The target was a MarR family transcriptional regulator from Nocardiaceae.

Target sequence: MRVTLQSTGDAPAPEVWERYMDPTVWKTWAPQIMGVEYRGERLDSDTSGRVLGPFGVPIDFEVHSVDEHSWTWAWSAWFQNRAIGVDLTHGVVSRPSGTRAWITIDGPLPLVLPYLPIAKFALGRLCAQ

Starting nanobody sequence, numbered sequentially along the chain: QVQLQESGGGLVQAGGSLRLSCAVSGIISRFKFFYWYRQAPGKQRELVAIITKYGGTGYADSAKGRFTISRDNTKNTVYLQMDNLKPEDTAVYYCNARRGKRDYWGQGTQVTVSS

The predicted pose of the binder on its target:
């Protein structure tokens, strides 16, 4: 199942991009994230980490690409093994007054479908001032 | 305590250029974001440009293609290069930085563009 969501908000696009690039602030806009374990100050291609979900459930991840010129990045996240996981791509686009952010989620229907409302809510918070 | 001081404003004819400077009394590499705002008489303060510590930039549509924000970490200074100035660019220009919940503003510099 592959789904693309988008949201808009008043935050300037460079601020929104930095919110993606700094895992220490993910919990401030993504309500499903309780914490992040990541080596480094900034997301980079071919790196790995761990998101702590609700109740401390560990979700491992791998960052595949970060493109500072197009403001796009891609990663995979999974529980225990990669079959219980999704592939994600994100982008940030400047608007005359703020930002549009999008996410493409690709994975098994039972994982993707329940996540859509949470992802949409988080995307809105990501773009808010 | 961090202090911001703008300079480089003045009177210029339409089509001219000015370079604004924002001198920071601390180490600017500790701030993720610096902003230039402007406020014309009777109007709300508006964002003109933003720069991140990693070099990412954003501009208001009214400034795109004419204004360039930059930073020099060794001089602890943020710049706004303004080219092809128009009378509607007339405003007080403010440098702004944020760190946590603290919001730091300069006192502003007047830019006046005559037709």
């Amino acid at each position: 199942m592959r789904v693309t969501l988008q949201s808009t908000g008043d935050a300037p696009a460079p601020e929104v991009w930095e919110r993606y690039m700094d895992p220490t602030v993910w919990k401030t806009w993504a309500p499903q994230i309780m914490g992040v374990e990541y080596r480094g100050e900034r997301l980079d291609s071919d790196t790995s980490g761990r998101v702590l979900g609700p109740f401390g459930v560990p979700i491992d991840f791998e960052v595949h690409s970060v493109d500072e010129h197009s403001w796009t990045w891609a990663w995979s996240a999974w529980f225990q093994n990669r079959a219980i996981g999704v592939d994600l791509t994100h982008g940030v686009v400047s608007r005359p007054s703020g930002t549009r952010a999008w996410i493409t989620i690709d994975g098994p229907l039972p994982l993707v479908l329940p996540y859509l409302p949470i992802a949409k809510f988080a995307l809105g918070r990501l773009c808010a001032q | 305590q961090v202090q911001l001081q703008e300079s480089g404003g003045g009177l210029v004819q339409a089509g001219g250029s000015l370079r604004l400077s924002c001198a920071v009394s601390g180490i600017i590499s500790r701030f993720k974001f610096f902003y230039w705002y402007r406020q014309a008489p009777g109007k709300q303060r508006e964002l003109v440009a933003i720069i991140t510590k990693y070099g990412g930039t954003g501009y208001a549509d009214s400034a795109k293609g004419r204004f360039t924000i930059s930073r020099d970490n060794t001089k602890n200074t943020v710049y706004l290069q303004m080219d092809n100035l128009k009378p509607e660019d007339t405003a007080v220009y403010y440098c702004n930085a944020r760190r946590g919940k603290r919001d730091y503003w300069g006192q502003g510099t007047q830019v006046t563009v005559s037709s």

All structures and outcomes described here were computed, and none was confirmed by experiment.

The first mutant carried asparagine in place of Tyr35, a binder residue in CDR1 that lay against the target's Glu15 and hydrogen-bonded to it. The binder bearing this substitution was predicted to stick far worse than the starting design, which remained the baseline. It could not be placed reliably on the target. Asparagine is polar but much shorter than tyrosine, so it probably supplied neither the reach nor the packing surface of the ring.

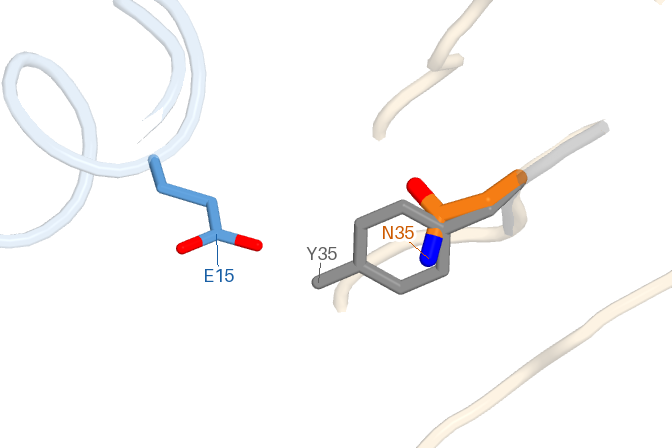
Asparagine (orange) in place of Tyr35 (gray), laid onto the earlier pose beside the target's Glu15 (blue). In every panel, a dashed line is a polar contact in that particular model; the text follows the consensus of the predictions, so the two can differ.

Tyrosine in place of Phe33 altered a CDR1 ring that rested on the target's Glu15 and Glu18. This yielded a binder expected to grip far less firmly than the baseline, and no dependable pose emerged. Tyrosine adds only a hydroxyl, which may have been crowded or costly to strip of water at this site.

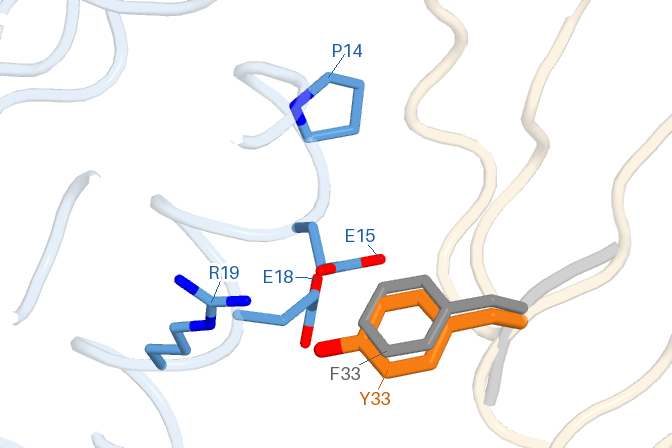
Tyrosine in place of Phe33, with the target's Pro14, Glu15, Glu18 and Arg19.

In CDR2, asparagine was put in place of Thr52, which packed against the target's Pro14 and Glu18. The computed verdict was greatly reduced binding, with the arrangement of the complex left uncertain. Threonine's compact, branched side chain plausibly fitted against the proline better than a more polar amide could.

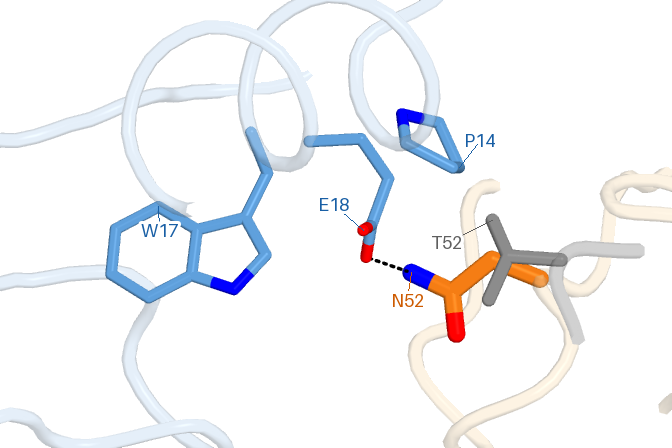
Asparagine in place of Thr52, with the target's Pro14, Trp17 and Glu18.

The next mutant had arginine in place of Tyr35, exchanging the ring and hydroxyl that engaged the target's Glu15 for a positive charge. Where this substitution was made, predicted affinity dropped steeply, and no trustworthy pose was found. Although arginine can pair with glutamate, this result and that for asparagine suggested that the site depended on tyrosine's shape.

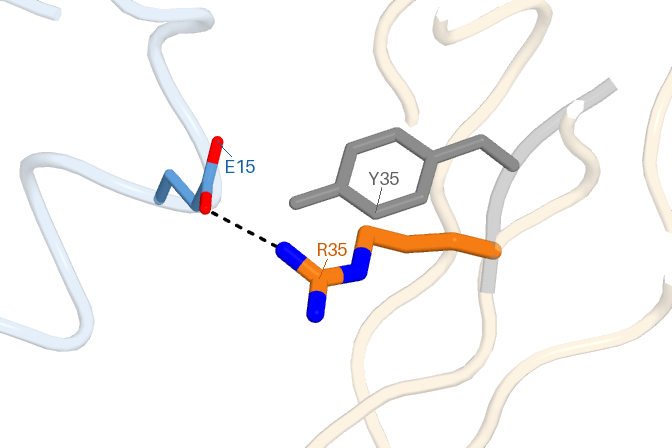
Arginine in place of Tyr35, beside the target's Glu15.

Isoleucine in place of Thr57 changed a CDR2 residue that only grazed the target's Pro14 and Trp71. For this substitution, binding was expected to rise, and the mutant became the baseline. Ile57 made the same glancing contacts, while elsewhere the binder's Lys32 settled against the target's Glu18. Isoleucine keeps threonine's branching and may have steadied the backbone, but its own contacts did not explain the gain.

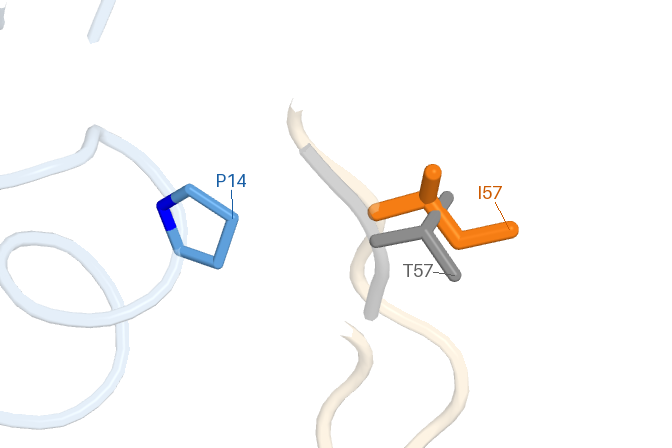
Isoleucine in place of Thr57, near the target's Pro14.

One position along, aspartate was introduced in place of Gly58, which had scarcely reached the target's Pro14. After this substitution, the binder was predicted to bind more tightly, and Asp58 joined Ile57 in the baseline. The new side chain packed against Pro14 and hydrogen-bonded to the target's Ser94, although the binder's Lys32 no longer leaned on Glu18. Aspartate probably filled space that glycine had left empty while offering an acceptor to the serine.

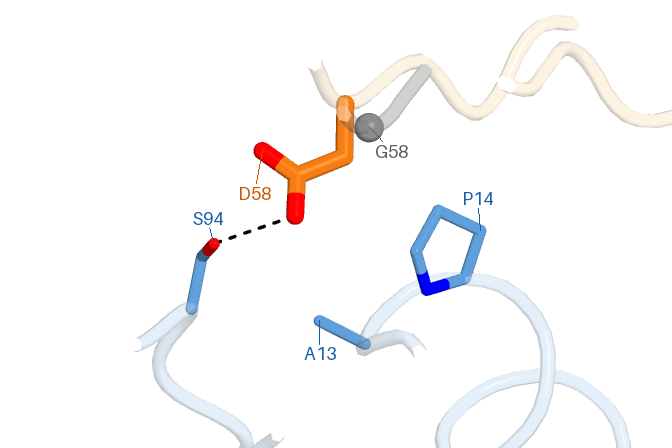
Aspartate in place of Gly58, with the target's Ala13, Pro14 and Ser94.

A triple mutant combined leucine in place of Ile28, tyrosine in place of Phe33 and glutamine in place of Arg98. In the baseline, Ile28 of CDR1 had no lasting contact, Phe33 lay on the target's Glu15 and Glu18, and Arg98 of CDR3 formed a salt bridge with Glu15. The binder bearing these substitutions was predicted to stick far worse. Leu28 remained unengaged and Tyr33 kept the ring's contacts, but Gln98 lost hold of Glu15. The missing charge may have contributed, although Tyr33 alone had already been very costly.

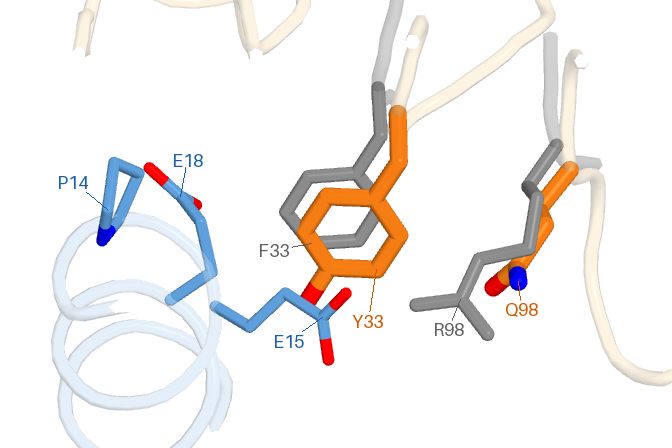
Tyrosine in place of Phe33 and glutamine in place of Arg98, with the target's Pro14, Glu15 and Glu18.

Within CDR1, leucine in place of Ile28 was combined with methionine in place of Phe31 and asparagine in place of Lys32. Of the original residues, only Lys32 consistently met the target, through a salt bridge to Asp22. The combination yielded a much weaker modelled grip than the baseline's. None of the new residues held a stable contact. Loss of the charge pair was the likeliest cause, though this mutant did not isolate it.

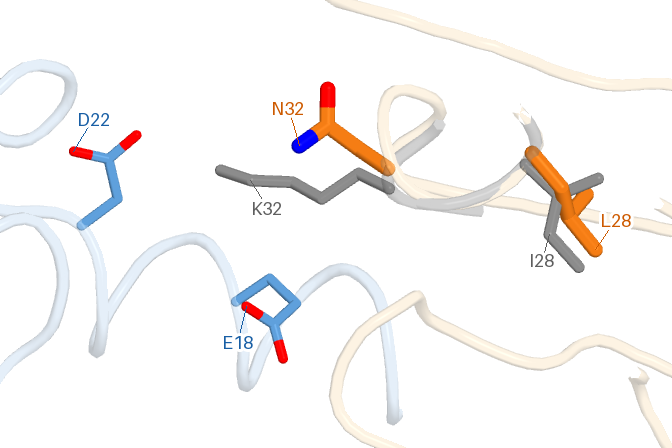
Asparagine in place of Lys32 and leucine in place of Ile28, with the target's Glu18 and Asp22.

Tryptophan in place of Ile50 enlarged a CDR2 side chain that sat against the target's Pro12 and Pro14. The predicted verdict was sharply reduced binding, and the binder found no well-defined position. Aromatic rings often pack well on proline, but here the indole was probably too bulky for a space that suited isoleucine.

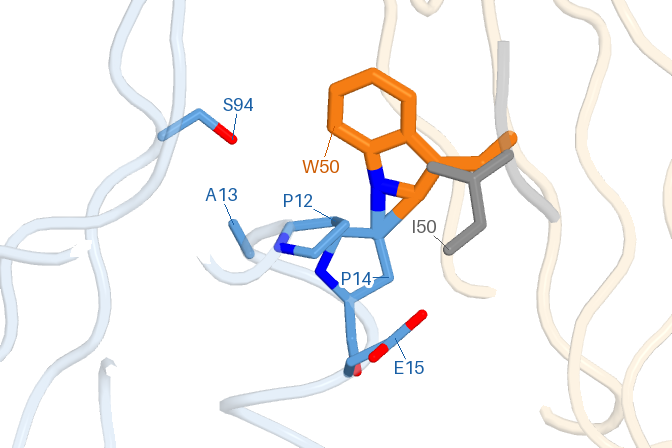
Tryptophan in place of Ile50, with the target's Pro12, Ala13, Pro14, Glu15 and Ser94.

Another mutant carried tyrosine in place of Phe33, leucine in place of Ile57 and lysine in place of Arg98. On the target, Phe33 had covered Glu15 and Glu18, Ile57 had brushed Pro14 and Trp71, and Arg98 had paired with Glu15. With these substitutions, computed affinity fell far below the baseline's. All those contacts persisted, including the salt bridge, so they did not account for the loss. Tyr33 was a reasonable suspect, given its effect alone, but the other substitutions could not be excluded.

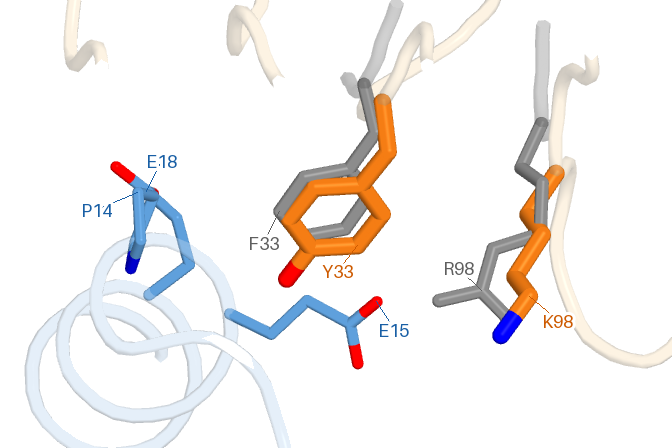
Tyrosine in place of Phe33 and lysine in place of Arg98, with the target's Pro14, Glu15 and Glu18.

Aspartate in place of Arg102 reversed a charge in CDR3, at a position with no persistent target contact. Binding was expected to hold at about the same level, and the baseline kept its arginine. Asp102 found no partner either, which probably explained why so different a side chain was tolerated.

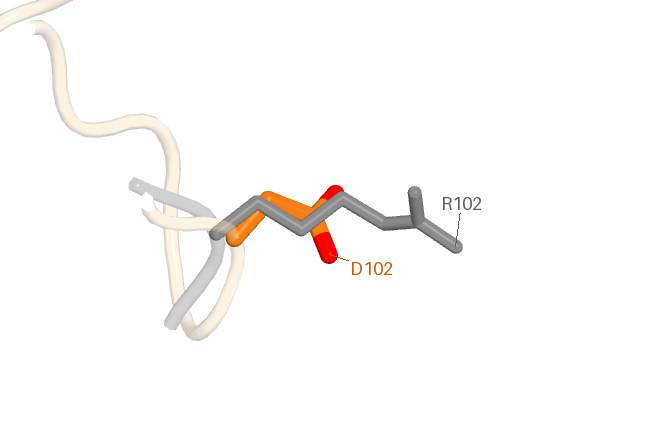
Aspartate in place of Arg102, with no target residue near enough to be drawn.

Leucine in place of Ile28 was then tested with two CDR2 substitutions, aspartate in place of Gly55 and asparagine in place of Gly56. Ile28 and Gly55 had no regular contact with the target, and Gly56 lightly touched its Pro14 and Trp71. After these substitutions, the binder was predicted to bind more tightly, and all three entered the baseline. Leu28 and Asp55 remained unengaged, whereas Asn56 hydrogen-bonded to the target's Glu68 and Trp71 and lay against the tryptophan. These interactions offered a plausible reason for the gain, but the contributions of the three substitutions were not separated.

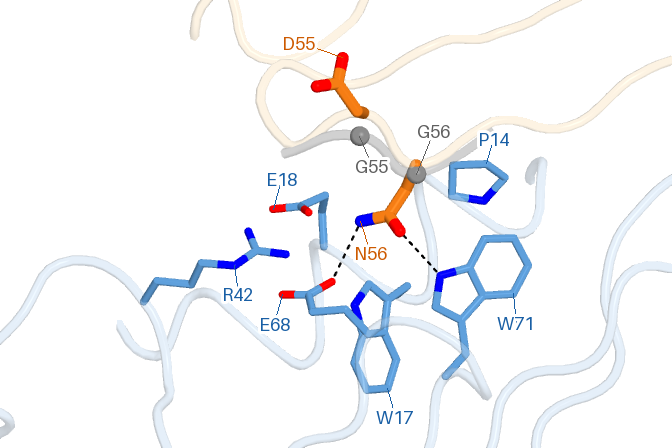
Asparagine in place of Gly56 and aspartate in place of Gly55, with target residues including Pro14, Glu68 and Trp71.

Glutamate was next put in place of Thr52, which in this baseline rested on the target's Pro14. The binder bearing it was predicted to stick far worse, and its placement was unresolved. Repulsion from the target's nearby Glu18 was possible, but neutral asparagine had also fared badly, so a need for a small, snugly fitting side chain better explained both results.

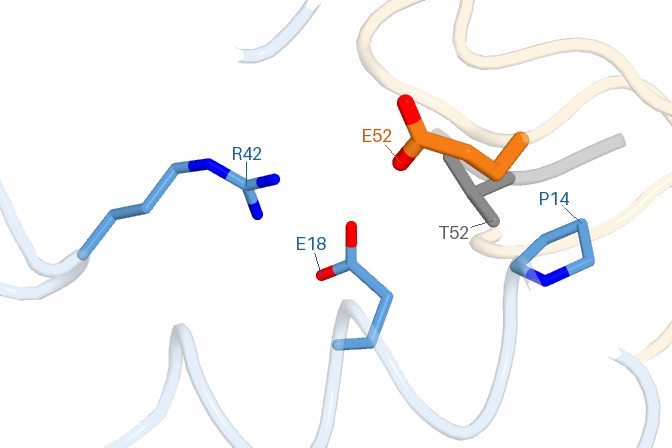
Glutamate in place of Thr52, with the target's Pro14, Glu18 and Arg42.

Leucine in place of Asn56 exchanged the amide bonded to the target's Glu68 and Trp71 for a hydrocarbon of similar size. This yielded a binder expected to grip less firmly than the baseline. Leu56 gave up those partners and packed against the target's Trp17 instead. The nonpolar contact apparently did not repay the lost hydrogen bonds.

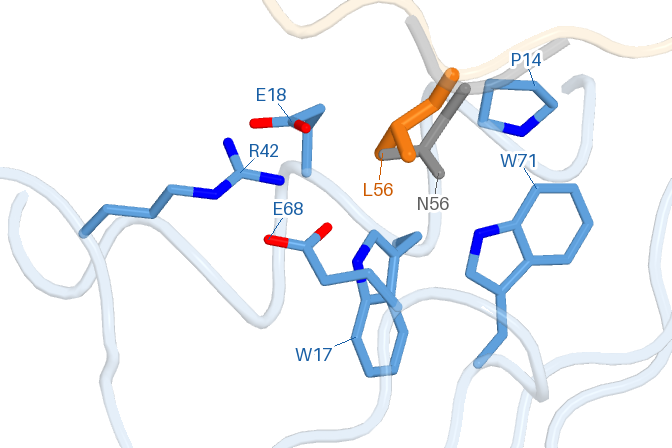
Leucine in place of Asn56, with target residues including Trp17, Glu68 and Trp71.

Tryptophan in place of Ile50 was tried again on the updated baseline, where isoleucine still lay against the target's Pro12 and Pro14. The computed verdict was once more greatly reduced binding, without a credible pose. The intervening changes in CDR2 had seemingly made no more room for a large ring.

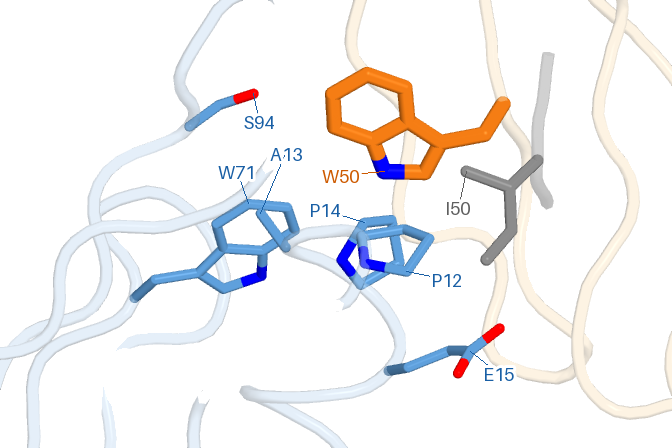
Tryptophan in place of Ile50, with target residues including Pro12, Pro14 and Trp71.

Lysine in place of Asn56 brought a positive charge to the position that linked the target's Glu68 and Trp71. Where this substitution was made, predicted affinity declined steeply. Lys56 packed against Glu68 and formed a salt bridge with it, and the binder's Thr52 regained contact with the target's Glu18, but the interactions with Trp71 disappeared. Since leucine had also lost Trp71, a short amide able to engage both partners appeared to be worth more than a charge pair.

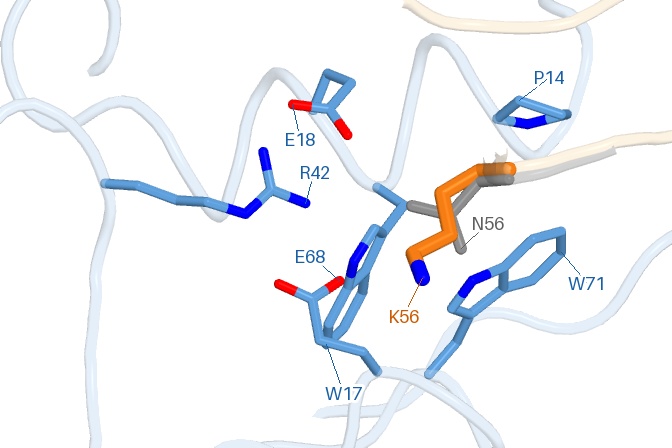
Lysine in place of Asn56, with target residues including Glu18, Glu68 and Trp71.

Histidine in place of Lys32 changed the CDR1 partner in the salt bridge to the target's Asp22. For this substitution, binding was expected to fall far below the baseline's. His32 made no sustained contact, presumably because histidine is shorter and mostly uncharged at neutral pH. This supported the reading of the earlier triple mutant that contained Asn32.

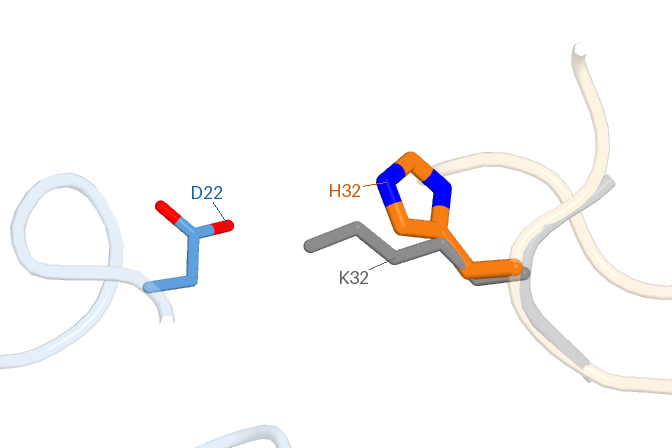
Histidine in place of Lys32, with the target's Asp22.

Isoleucine in place of Tyr54 altered a CDR2 residue that lay across the target's Glu18 and Arg42. After this substitution, the binder was predicted to bind much more loosely than the baseline. Ile54 retained only the contact with Arg42, and the binder's Asn56 lost its hydrogen bond to the target's Trp71. The broad ring probably both covered Glu18 and helped to position the rest of the loop.

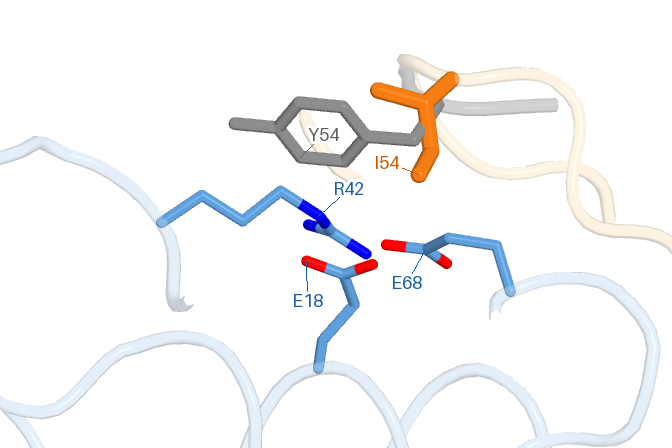
Isoleucine in place of Tyr54, with the target's Glu18, Arg42 and Glu68.

The best design overall carried leucine in place of Ile28, aspartate in place of Gly55, asparagine in place of Gly56, isoleucine in place of Thr57 and aspartate in place of Gly58. It was predicted to bind far better than the starting nanobody, and its interface was modelled with confidence.

Final sequence: QVQLQESGGGLVQAGGSLRLSCAVSGILSRFKFFYWYRQAPGKQRELVAIITKYDNIDYADSAKGRFTISRDNTKNTVYLQMDNLKPEDTAVYYCNARRGKRDYWGQGTQVTVSS

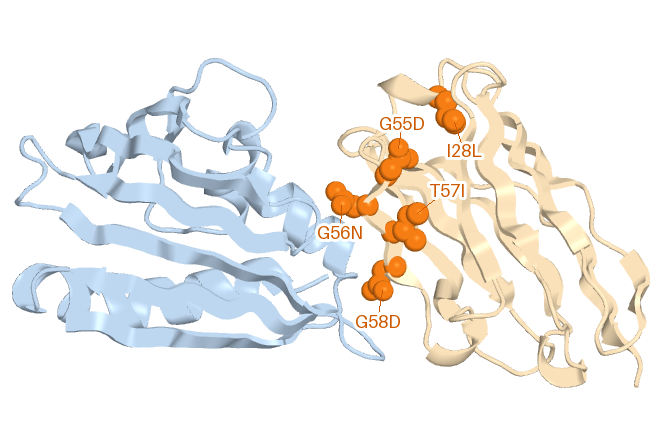
The whole final complex, with the target in pale blue, the binder in pale orange and the side chains that differ from the start as orange spheres.

Taken together, the predictions favored a binder that met the target's acidic residues with aromatic rings and well-placed positive charges. Phe33 lay on the target's Glu15 and Glu18, Tyr35 hydrogen-bonded to Glu15, and Tyr54 spanned Glu18 and Arg42. The binder's Lys32 paired with Asp22 and its Arg98 with Glu15, although Arg98 was never varied alone. Against the target's prolines, modestly sized branched side chains were preferred, with Ile50 on Pro12 and Pro14 and Thr52 on Pro14. The framework residues Leu47 and Asp61 touched the target's Pro12 and Pro96, respectively, but went untested.

Every predicted gain involved binder positions 55 to 58. The favored residues there were a short amide at 56 for the target's Glu68 and Trp71, isoleucine at 57, and aspartate at 58 for the target's Pro14 and Ser94. The predictions disfavored a hydroxyl on the ring at 33, loss of the rings at 35 and 54, a bulky aromatic at 50, longer polar side chains at 52, and loss of the charge at 32. They also argued against adding a positive residue merely because a glutamate lay nearby: at 35 and 56, shape and hydrogen bonding appeared to matter more than opposite charge.